Shaping a nanobody against a methyltransferase-related protein

A tryptophan offered the largest ring at this binding site, in a surface that also carried a phenylalanine, a proline and several arginines. It belonged to the target, a methylated-DNA-protein-cysteine methyltransferase related protein from an unclassified Pseudoxanthomonas.

The target sequence was: MAQDLSTPESRAQAILSAIRAVPAGQVAGYGEIARRAGLPGRARLVAQVLRKYGAPDLPWYRILLSSGQIAFPEGSKGYREQSQRLRAEGVKVVKGKVIGQKAAPSVDEQIWGPG

The starting binder, a 126-residue nanobody, was: QVQLVESGGGLVQAGGSLRLSCAASGNTFGLRAMGWYRQTPGSQRELVATIDLDDDDDAGNTNYVDSVKGRFTISGDNAKNTVYLQMSSLKPEDTAVYYCNLKLLLLGGFPDYDYWGQGTQVTVSS

All structures and binding outcomes here were computed rather than measured. Numbering runs sequentially along each chain and follows no antibody scheme. Each design was made from, and compared with, the best so far, called the baseline.

Initially, binder N27 and F29 in CDR1 rested on target L65, and D56 in CDR2 formed a salt bridge with target R42. CDR3 laid leucines and aromatic rings over target R51, W60, F72 and P73.

Given A33V, L106G, Y113L and D114N, the first design was expected to bind less well than the baseline. Binder L106 had covered target A71 and F72, and binder Y113 had met target P73, while the other two positions had no steady contact. The variant could not be placed reliably, leaving the cause open.

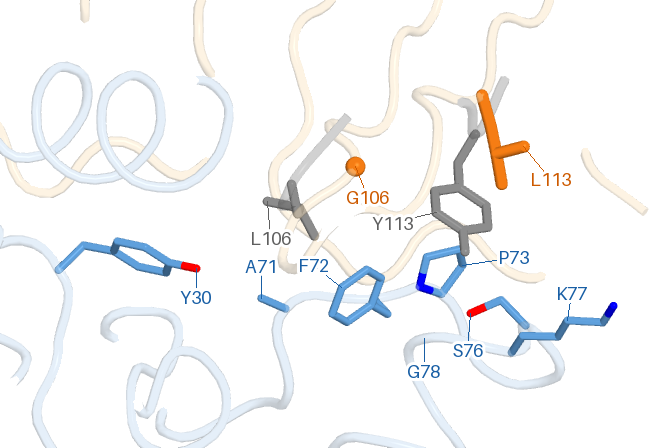
L106G and Y113L are shown near target A71, F72 and P73, with old side chains gray, new ones orange and target residues blue. Only one of the repeated predictions is pictured each time, with dashes for its possible hydrogen bonds; a bond that most other predictions lack is treated as absent in the text.

For D54R, L106G, G108V and Y113E, the prediction in a word was better. In a shifted pose, binder V108 lay against target L50, G54 and W60 and shared a backbone hydrogen bond with L50, which the glycine had only grazed. The backbones of binder G106 and R54 bonded to target R51 and Q48 respectively, and binder D56 gained a hold on target R44. These gains plausibly outweighed the packing lost by binder L106, L107 and Y113. All four substitutions entered the baseline.

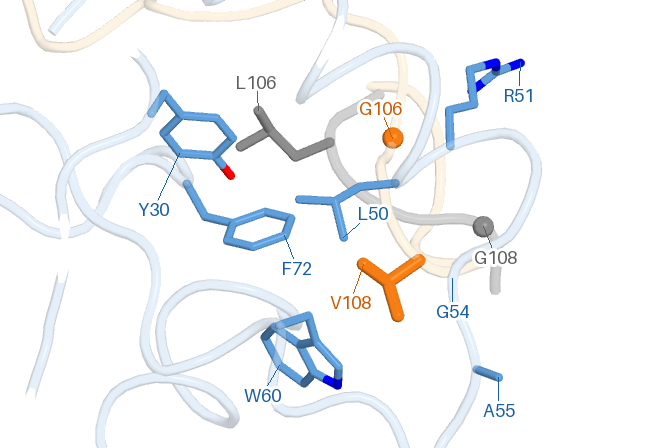
G108V and L106G are shown with target L50, R51, G54 and W60.

The modelled grip of the D55L, F110L design loosened greatly. Binder D55 had hydrogen-bonded to target Q48, and binder F110 had nestled among target W60, F72, K77, G78 and E81. A leucine side chain offers neither that bond nor a flat ring, so either loss might explain why no dependable complex emerged.

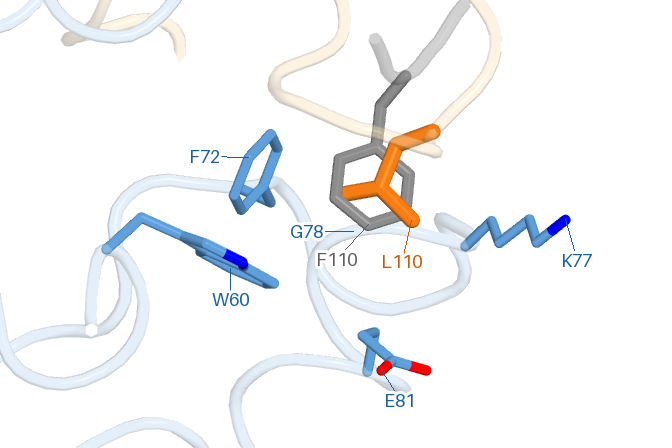
F110L is shown among target W60, F72, K77, G78 and E81.

With G109F installed, the nanobody was predicted to be a far inferior binder. This CDR3 glycine had no steady target contact, so lost contacts did not explain the result, and the new pose was uncertain. The loop may have needed glycine's backbone freedom, or lacked room for a ring.

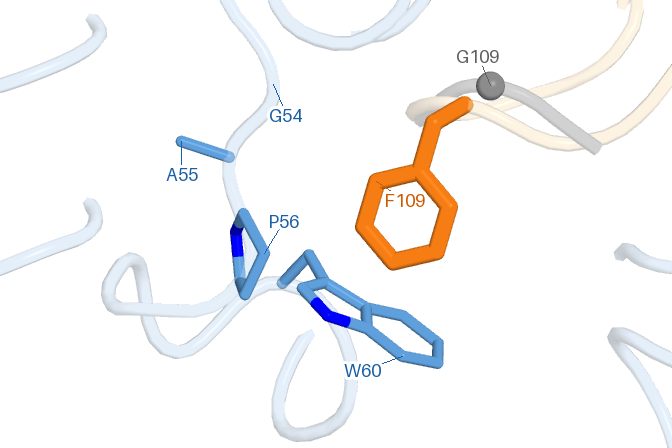
G109F is shown near target G54, A55, P56 and W60.

Given F110W, the design was expected to fall far short of the baseline in binding. No convincing placement was found, although the side chain remained aromatic. The space by target W60 and F72 probably suited phenylalanine's particular shape, a reading also consistent with the earlier leucine design.

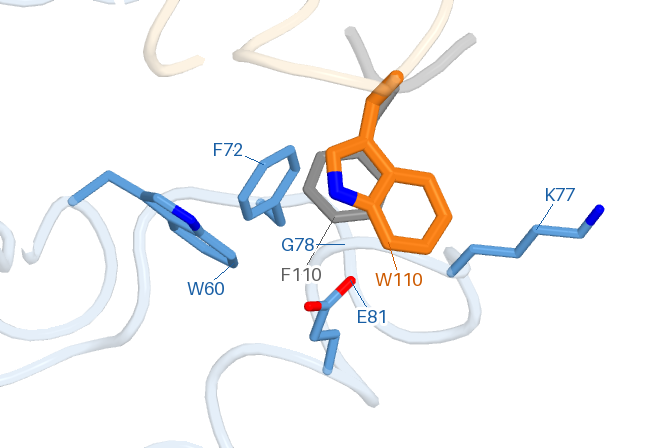
F110W is shown with target W60, F72 and E81.

For N27H, L31E, R32I and E113D, the computed verdict was much worse. Binder N27 had bonded to the backbone of target I70, and binder L31 had leaned on target A47, Q48 and R51. Putting a charge in that packed position may have cost more than was saved by removing binder R32 from beside the like-charged target R44. Without a trustworthy pose, this remained conjecture.

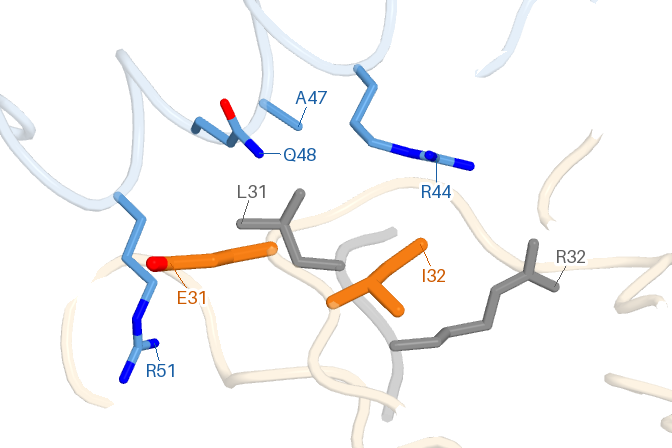
L31E and R32I are shown with target R44, A47, Q48 and R51.

The predicted hold of the L105E, E113Y design weakened sharply. Binder L105 had lain against target R51, while binder E113 had only brushed target S76. Glutamate might seem a natural partner for arginine, but no reliable complex supported that pairing. Arginine also has a hydrocarbon stem, which leucine may have suited better.

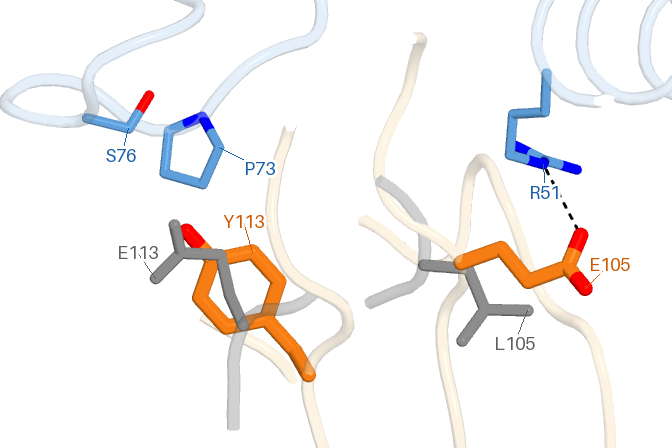
E113Y and L105E are shown with target R51, P73 and S76.

With L105Y and L107E in place, the binder was expected to prove markedly inferior. Both leucines had touched target R51, and binder L107 had also reached target A47 and F72. Burying a carboxylate there would probably be costly, and tyrosine might have crowded its neighbours, but the new arrangement was too uncertain to tell.

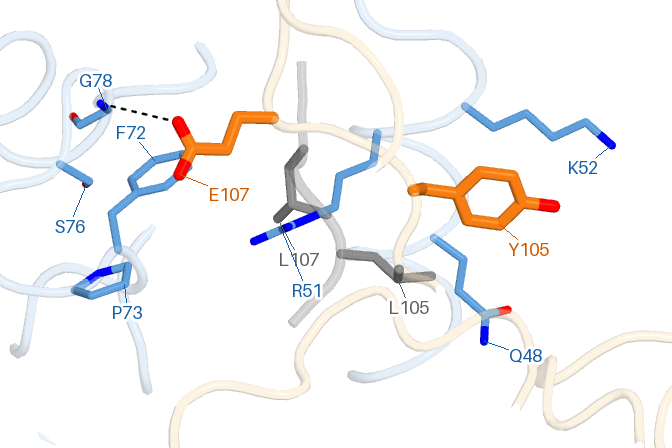
L107E and L105Y are shown near target Q48, R51 and F72.

Given G30L and A33V, the design was expected to surpass the baseline in binding by a wide margin. Binder L30 kept the glycine's backbone hydrogen bond to target R44 and added packing against target Y30, A47 and L65, while binder F29 left that tyrosine. Binder V33 made no steady contact. Covering the nonpolar patch was a plausible explanation, though the leucine was never tested alone. Both substitutions were carried forward.

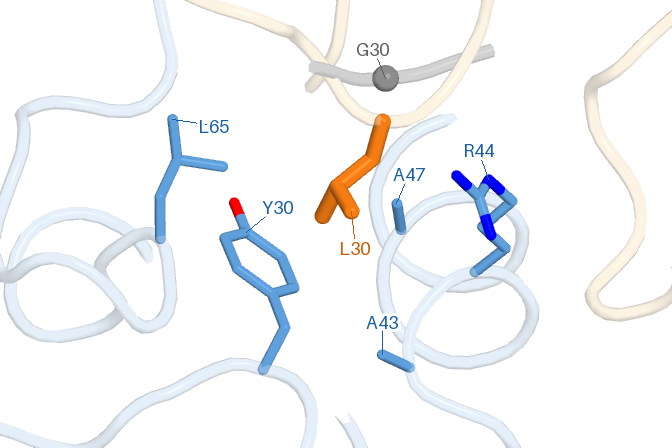
G30L is shown with target Y30, R44, A47 and L65.

Summed up briefly, the forecast for L31Y, R54D, D56N and L107I was far worse. Binder D56 had paired with target R42 and bonded to the backbone of target A43, R44 and L45, whereas N56 held nothing steadily. Exposed amides at the start of a helix welcome a carboxylate, so this loss probably mattered. Binder Y31 also retained only target Q48. New contacts from binder D54 to target R44 and binder I107 to target L50 evidently did not compensate.

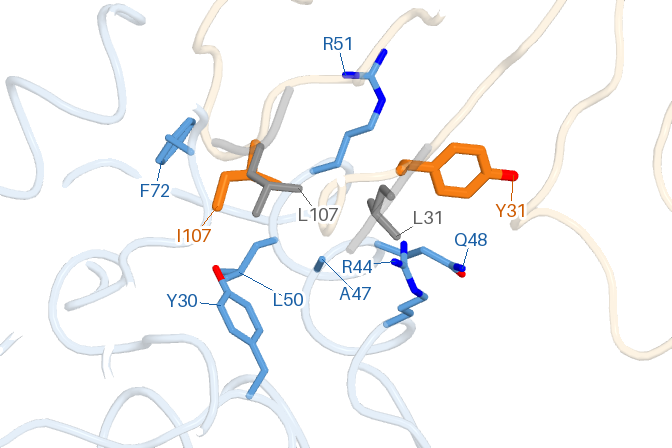
L107I and L31Y are shown with target A47, Q48, L50, R51 and F72.

The computed grip of the L31S, D55N, L104F, L105I design loosened. The pose moved, and binder S31 and N55 lost their predecessors' contacts around target Q48, while binder L30 let go of target Y30 and A47. Binder F104 and I105 kept the old partners, suggesting that the trouble lay along CDR1 and CDR2.

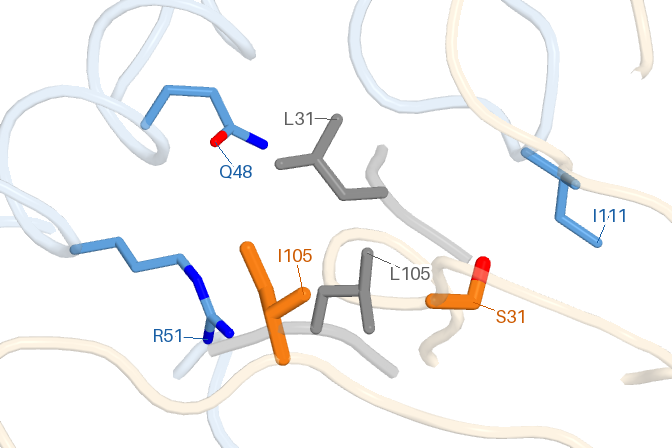
L31S and L105I are shown with target Q48, R51 and I111, with the old binder laid onto the new pose.

With R54D and E113Y installed, the nanobody was predicted to be an inferior binder. Binder D54 traded a like-charge approach to target R51 for a salt bridge with target R44, and binder Y113 settled against target P73 and S76. However, binder L30 lost its bond to target R44 and its contact with target L65, and binder D55 lost its bond to target Q48. The local gains apparently came at a greater cost elsewhere.

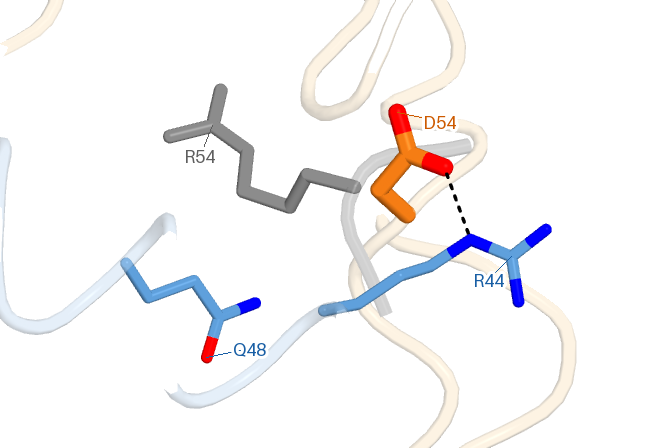
R54D is shown with target R44 and Q48.

Given L105K and L107I, the design was expected to trail the baseline in binding. Both new side chains still met target R51, but the pose shifted and binder L30 lost contacts with target Y30, R44 and A47. Lysine's charge beside an arginine, or isoleucine's different branching, could have prompted the move.

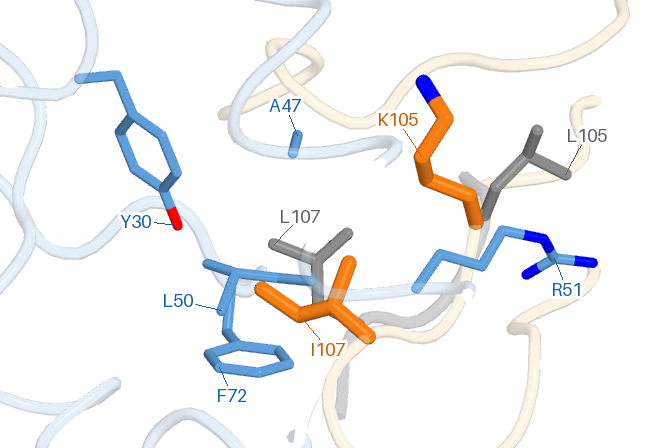
L107I and L105K are shown with target A47, L50, R51 and F72.

In a word, the prediction for M34Y was better. Neither side chain at this CDR1 position touched the target steadily, but binder N27 gained packing against target L65 and Q69. The effect was presumably indirect, perhaps through the way the loop was supported. M34Y joined the baseline.

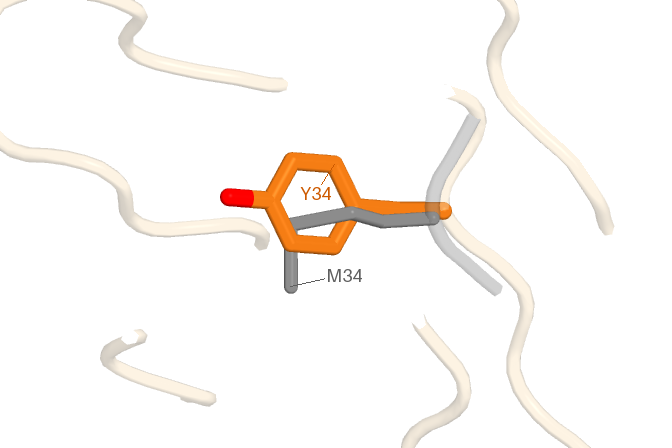
M34Y is shown with no target residue close enough to be drawn.

The modelled grip of the D58Q design neither tightened nor loosened appreciably. Binder D58 in CDR2 had formed a salt bridge with target R44, and glutamine found no lasting partner, so the bridge seemed to contribute little. The baseline stayed unchanged.

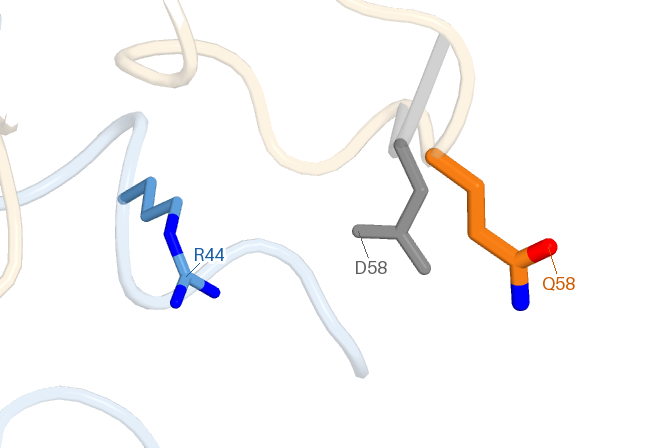
D58Q is shown with target R44.

With D58K and L104I installed, the binder was expected to prove roughly equivalent. The bridge to target R44 vanished again, while binder I104 rested on target P73 as leucine had. Even charge reversal appeared tolerable at binder position 58. Neither substitution was kept.

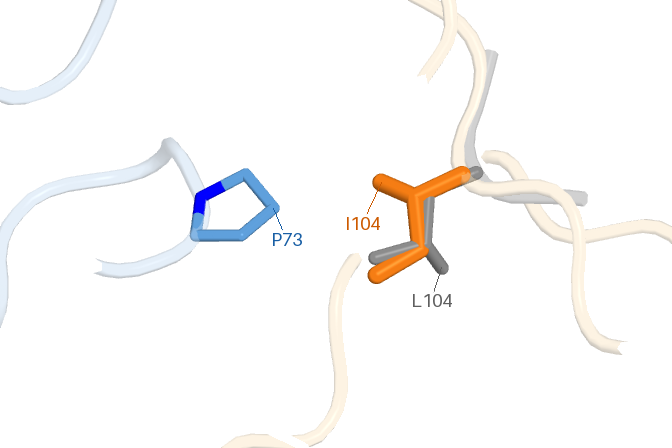
L104I is shown with target P73.

The best design overall was the M34Y baseline, which also carried G30L, A33V, D54R, L106G, G108V and Y113E. It was predicted to bind far better than the start, through a confidently modelled interface.

Its sequence was: QVQLVESGGGLVQAGGSLRLSCAASGNTFLLRVYGWYRQTPGSQRELVATIDLRDDDDAGNTNYVDSVKGRFTISGDNAKNTVYLQMSSLKPEDTAVYYCNLKLLGLVGFPDEDYWGQGTQVTVSS

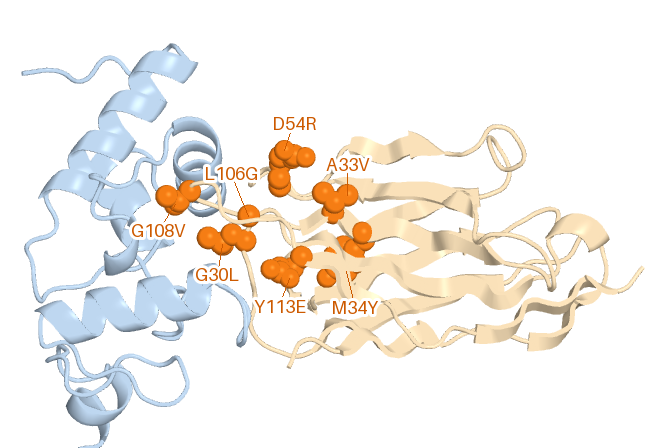
The whole final complex is shown with the target pale blue, the binder pale orange and side chains that differ from the start as orange spheres.

Taken together, the predictions favored a binder that engaged this target with all three loops. In CDR1, that meant leucine at 30 against target Y30, A47 and L65, leucine at 31 along the helix bearing target Q48, and tyrosine at 34 away from the interface. In CDR2, it meant aspartates at 55 and 56, facing target Q48 and the helix start beside target R42. In CDR3, it meant leucines at 105 and 107, backbone hydrogen bonds from G106 and V108, and phenylalanine at 110 against target W60 and F72.

The clearest things to avoid were phenylalanine in place of binder G109 and tryptophan in place of F110, each tested alone. Designs with polar or charged residues at binder 31, 105 or 107, or a return to aspartate at 54, also fared worse, though always alongside other substitutions. Binder position 58 was permissive. Despite the target's arginines, the predictions favored preserving nonpolar packing and backbone hydrogen bonds over collecting extra salt bridges.